The surface that this nanobody covered on its target, a MoaD/ThiS family protein from Eubacteriales, ran from a proline-containing loop across an exposed strand to the end of a helix. It offered nonpolar side chains, backbone groups available for hydrogen bonding, and several charges.

Target sequence: MEITVELKGYLARYAPPGARDGRFGLVIKSGTTVKDVLKQISLAEQYTGLLLINGQKGKKADRLQQGDVVTIFPLVAGG

Starting nanobody sequence: QVQLQESGGGTVQPGGSLKLSCSAAPEIISSIHSMGWFRQAPGQEREFVAGIILEGDIAYYADSVKGRFTISRDNAMNAVYLQMNSVKAEDTAVYYCAATLKSGNTLGLNGYNYWGQGTQVTVSS

Residues are numbered sequentially along each chain, not by an antibody convention. At the start, the binder's CDR2 lay against target L26 to K29 and Q40, its CDR3 reached target P16 and I41, and its framework residues F38 and F48 met target P17. Every structure and binding effect described here was computed rather than measured. Each step altered the current lead, the best design up to that point.

The first step was H33Y in CDR1, where histidine lay against target Q40 and hydrogen-bonded to its backbone. After this change, the predicted affinity was lower. The variant could not be placed reliably on the target, so no contacts explained the loss.

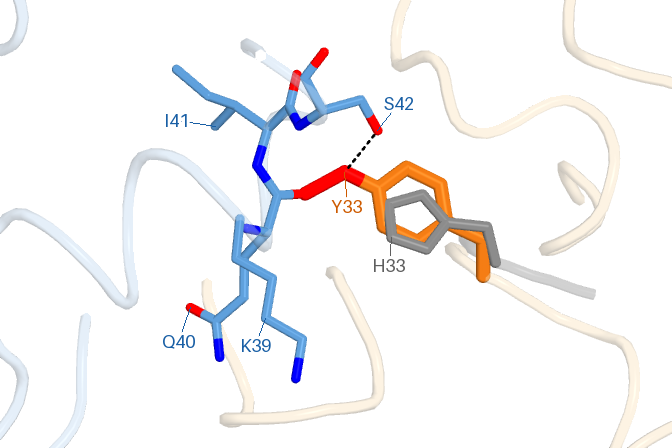
H33Y near target Q40 and S42, with the old side chain gray, the new one orange and target residues blue. Here and below, any dashes link polar atoms that lie close in one sampled model; only those that persist from model to model count as bonds in the text.

Next came L107W and L109I in CDR3. L107 rested on target P16 and I41, while L109 grazed target P17. The binder with both changes was predicted to roughly match the current lead, which was retained. W107 added target F24 and L26 and a hydrogen bond to the target Y14 backbone, but binder H33 and Y60 lost packing on target Q40 and L26, respectively, perhaps cancelling the gain.

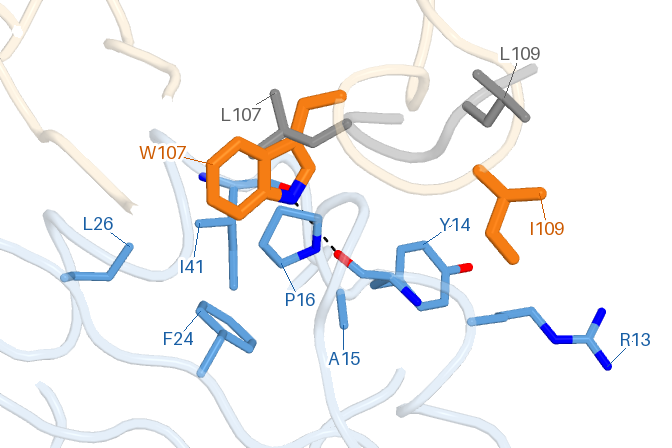
L107W and L109I near target Y14, P16, F24 and I41.

Step three combined H33R, I58V and T106G. H33 engaged target Q40, I58 sat against target L26, I28 and Q40, and T106 brushed target S42. Their computed effect was to strengthen binding greatly, and this design became the current lead. R33 lay on target S42, V58 kept the same partners, and G106 formed backbone hydrogen bonds with target I41 and S42. Binder G104 also bonded to S42, while binder D57 lost its salt bridge to target K29. Glycine may have let CDR3 approach the helix end, although no change was tested alone.

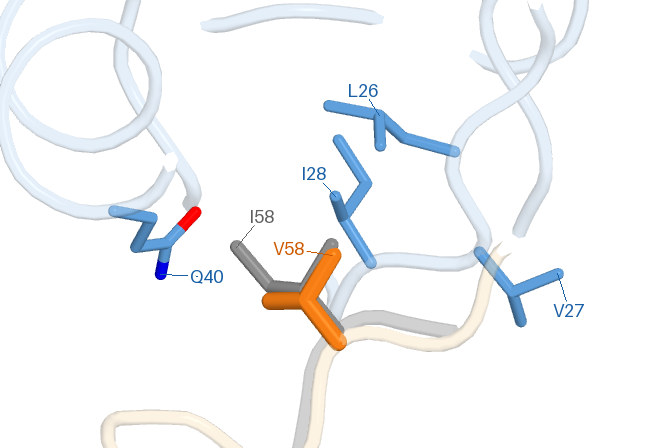
I58V beside target L26, I28 and Q40.

D57V was evaluated at a CDR2 position that now only skimmed target V27. This binder was predicted to bind far more weakly than the current lead. Valine made the same marginal contact, but binder E55 lost its salt bridge to target K39. The aspartate may have supported the loop shape that positioned E55.

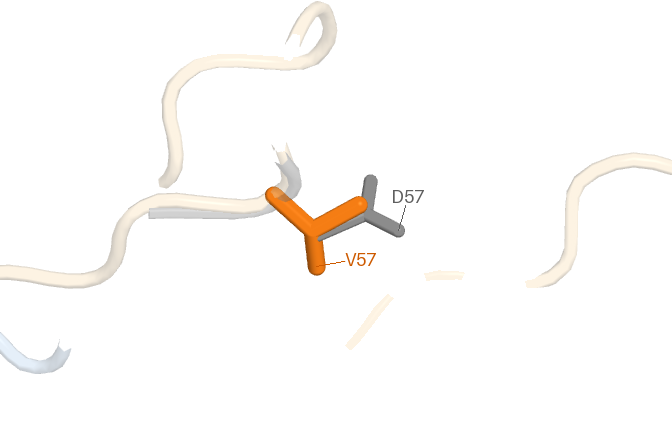
D57V in the binder.

Step five paired I53T with G56W in CDR2. I53 contacted target Q40 and I41, and G56 hardly reached target K29 and Q40. After these changes, the modelled affinity was lower. T53 hydrogen-bonded to Q40 but left I41, and W56 spread over target K29, D36 and Q40. The additions apparently did not repay the losses, which included the bond from binder G104 to target S42.

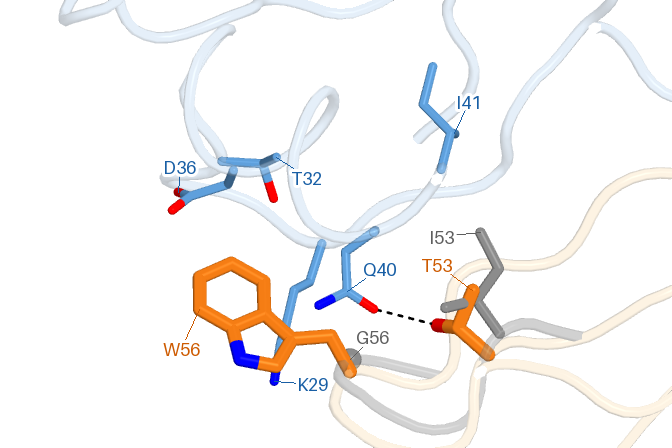
I53T and G56W near target K29, D36, Q40 and I41.

A59L and N113G followed. A59 touched target V27 and paired with its backbone, whereas N113 in CDR3 had no lasting target contact. The resulting binder was predicted to outbind the current lead and replaced it. L59 preserved both interactions with V27, G113 remained off the target, and binder L107 lost contact with target F24. Leucine might have covered V27 more fully, but the contacts did not establish which change helped.

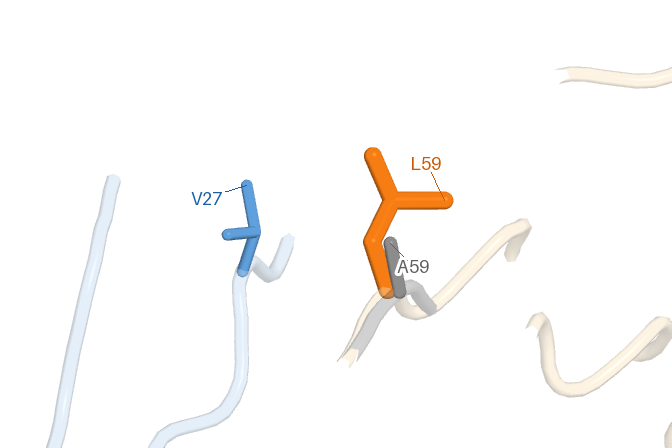
A59L beside target V27.

G104R put a long, charged side chain on a CDR3 residue whose backbone bonded to target S42. In the prediction, this left binding about as it was, and glycine was kept. Arginine made the same backbone bond, suggesting that the side chain mattered little here.

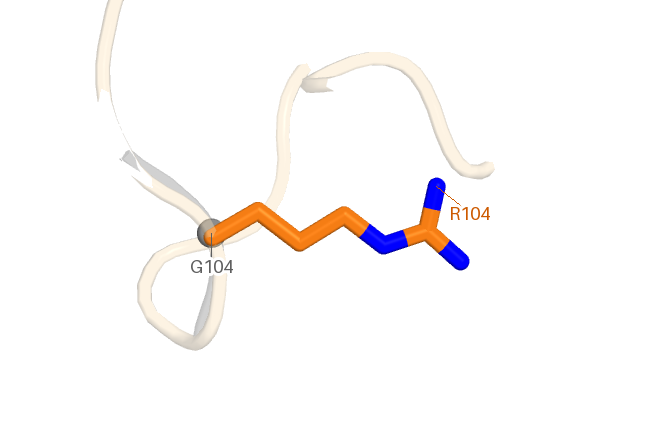
G104R in the binder.

Step eight evaluated V58I, L59A and G106T, all returns to starting residues. V58 touched target L26, I28 and Q40, L59 paired with target V27, and G106 bonded to target I41 and S42. This binder was expected to bind far more weakly than the current lead. I58 kept its partners and A59 its backbone bond, though not its packing. T106 lost steady contact, and binder R33, G104 and N105 lost interactions too. R33 was evidently insufficient without these residues, and disruption of CDR3 seemed the likeliest cause.

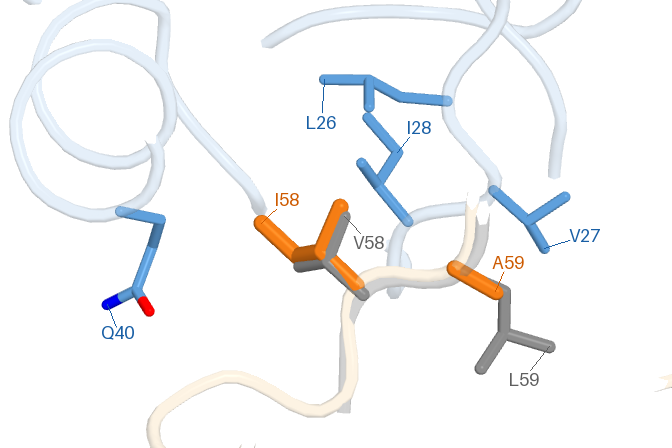
V58I and L59A near target L26, V27, I28 and Q40.

I53T was then combined with E55R. I53 lay against target Q40 and I41, and E55 formed the salt bridge with target K39. Afterward, the predicted affinity was far lower, and no dependable binding geometry emerged. Arginine could plausibly have repelled K39, but its effect could not be separated from that of I53T.

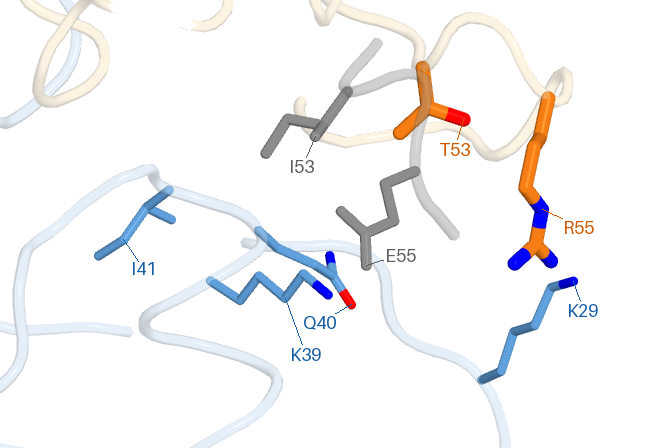
I53T and E55R near target K39, Q40 and I41.

Step ten introduced R33T, V58Y and L109Y. R33 rested on target S42, V58 on target L26, I28 and Q40, and L109 lightly on target P17. This binder was computed to underperform the current lead by a wide margin. Y58 additionally reached target T32 and V37, and Y109 settled on P17, but T33 made little contact. The E55 salt bridge and the binder's G104 hydrogen bond disappeared, so the added bulk may have displaced useful polar interactions.

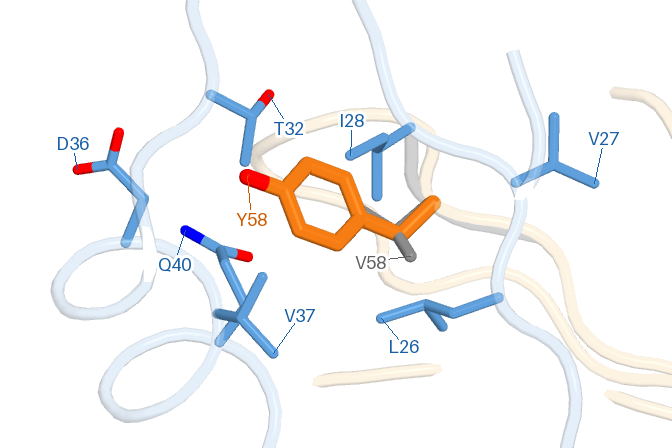
V58Y among target L26, I28, T32, V37 and Q40.

R33H, G104R and N105L came together. R33 and G104 both contacted target S42, while N105 lay on target Y14. Their predicted effect was to weaken binding. H33 hydrogen-bonded to target Q40 and S42, L105 moved to S42, and binder L109 and N110 gained contacts around the target's proline loop. However, R104 left the surface and binder G106 lost its bond to target I41, suggesting a less favorable seating of CDR3.

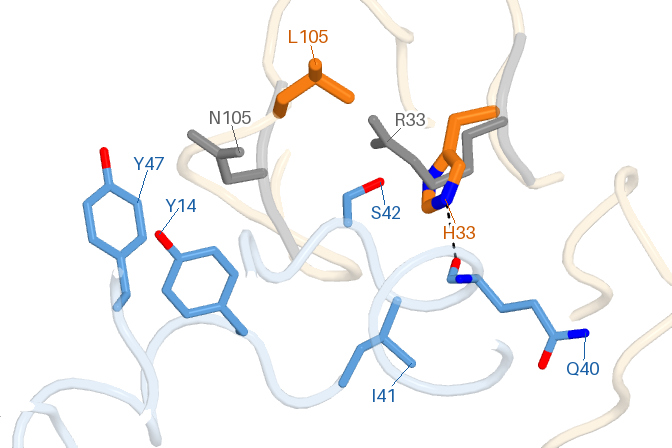
R33H and N105L near target Y14, Q40 and S42.

T100I was evaluated at a CDR3 position without persistent target contact. This binder was predicted to bind more strongly than the current lead and was carried forward. I100 also stayed off the target, but binder L107 regained target F24 and binder L109 settled against target P17. The benefit was probably indirect, arising through the shape of the loop.

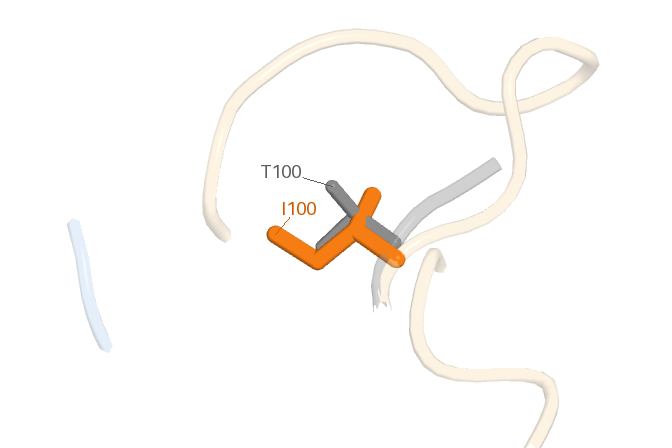
T100I in the binder.

Step thirteen made N105R and G106S, where N105 touched target Y14 and G106 bonded to the backbone of target I41 and S42. After these changes, the computed affinity was much lower. Both new residues merely brushed the target, and those backbone bonds were gone. As with threonine earlier, a side chain at 106 may have prevented close approach, although R105 could have contributed.

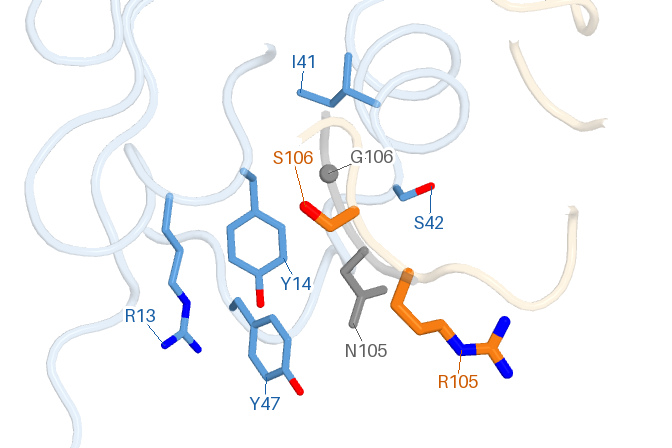
N105R and G106S near target R13, Y14, I41 and S42.

N105S alone shortened the residue lying on target Y14. The binder with this change roughly matched the current lead in predicted binding and was not adopted. Serine still touched Y14, so the asparagine amide appeared dispensable.

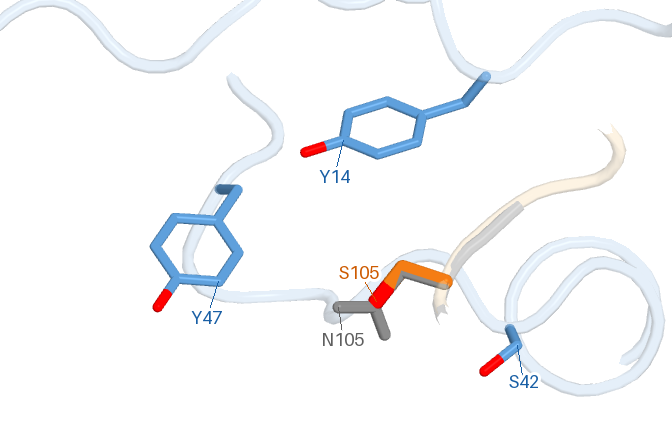
N105S near target Y14, S42 and Y47.

Y60E was paired with N105T. Y60 in CDR2 spanned target P16 and L26, and N105 met target Y14. The modelled effect was to weaken binding severely, and the complex could not be predicted with confidence. Given the tolerance for serine at 105, the likelier cause was the exchange of an aromatic ring for a charge against nonpolar residues.

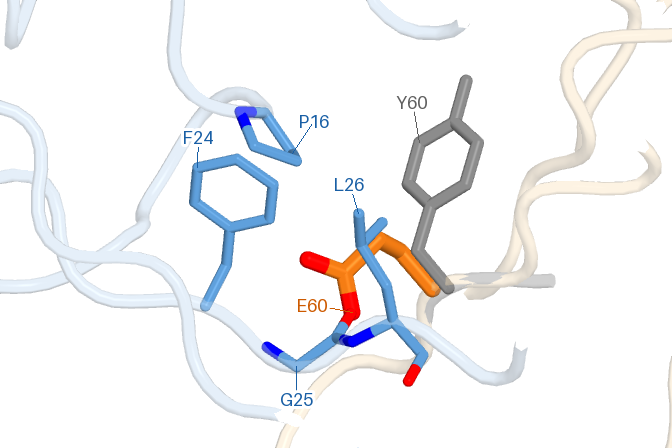
Y60E, laid onto the earlier design's pose, near target P16, F24 and L26.

N105I was evaluated next, placing a branched nonpolar residue at the contact with target Y14. This binder was expected to bind about as strongly as the current lead, which stayed. Isoleucine touched target Y47 as well as Y14, but the extra contact apparently added little.

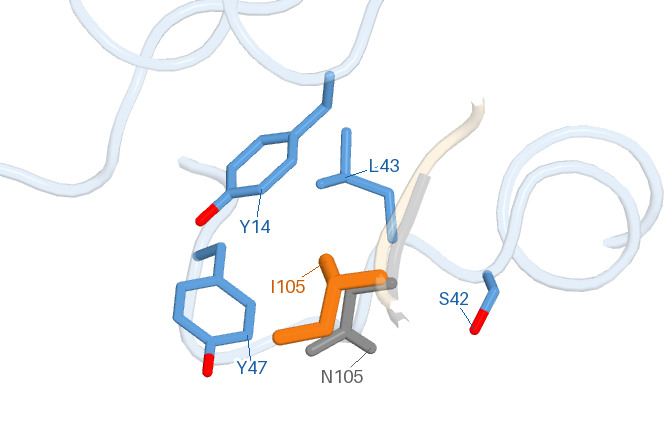
N105I near target Y14, S42 and Y47.

Step seventeen combined L59F, L107M and G108D. L59 paired with target V27, L107 bonded to the target Y14 backbone and nestled among target P16, F24 and I41, and G108 skimmed target R13 to A15 and P17. After these changes, the predicted affinity was far lower. F59 kept its contacts, but M107 lost Y14 and F24, D108 only grazed R13, and binder G104 lost its bond to target S42. The damage probably lay in CDR3, though no single change could be blamed.

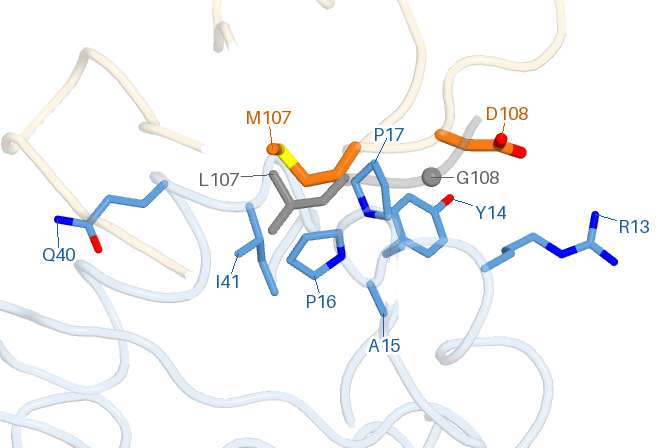
L107M and G108D near target R13, Y14, P16 and I41.

The best design overall was the one from step twelve, carrying H33R, I58V, A59L, T100I, T106G and N113G. It was predicted to bind far better than the starting nanobody, with a confidently modelled interface.

Final sequence: QVQLQESGGGTVQPGGSLKLSCSAAPEIISSIRSMGWFRQAPGQEREFVAGIILEGDVLYYADSVKGRFTISRDNAMNAVYLQMNSVKAEDTAVYYCAAILKSGNGLGLNGYGYWGQGTQVTVSS

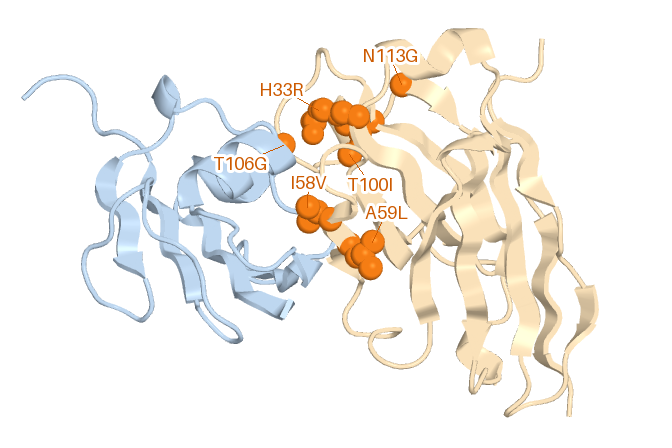
The final complex, with the target pale blue, the binder pale orange and side chains that differ from the start as orange spheres.

The predictions favored a binder that paired its backbone with the target at both the strand and the helix end: position 59 with target V27, and a glycine at 106 with target I41 and S42, supported by the backbone of 104 and by R33. Around these, they favored nonpolar side chains of moderate size, with I53 on target Q40 and I41, V58 on target L26 and I28, L59 on target V27, and L107 among target P16, F24 and I41. The binder's aromatic F38, F48 and Y60 covered the target prolines, and its acidic E55 met target K39. Binder D57 and I100 were preferred despite little direct contact, whereas 104 accepted arginine and 105 accepted serine or isoleucine.

The predictions disfavored tyrosine at 33 and valine at 57. On the less certain evidence of combined changes, they also argued against a side chain at 106, a positive charge at 55, a negative charge at 60 or 108, threonine at 53, and large aromatics at 56 or 58. Added contact was not rewarded when it came at the cost of the backbone bonds at the helix end or the salt bridge to target K39.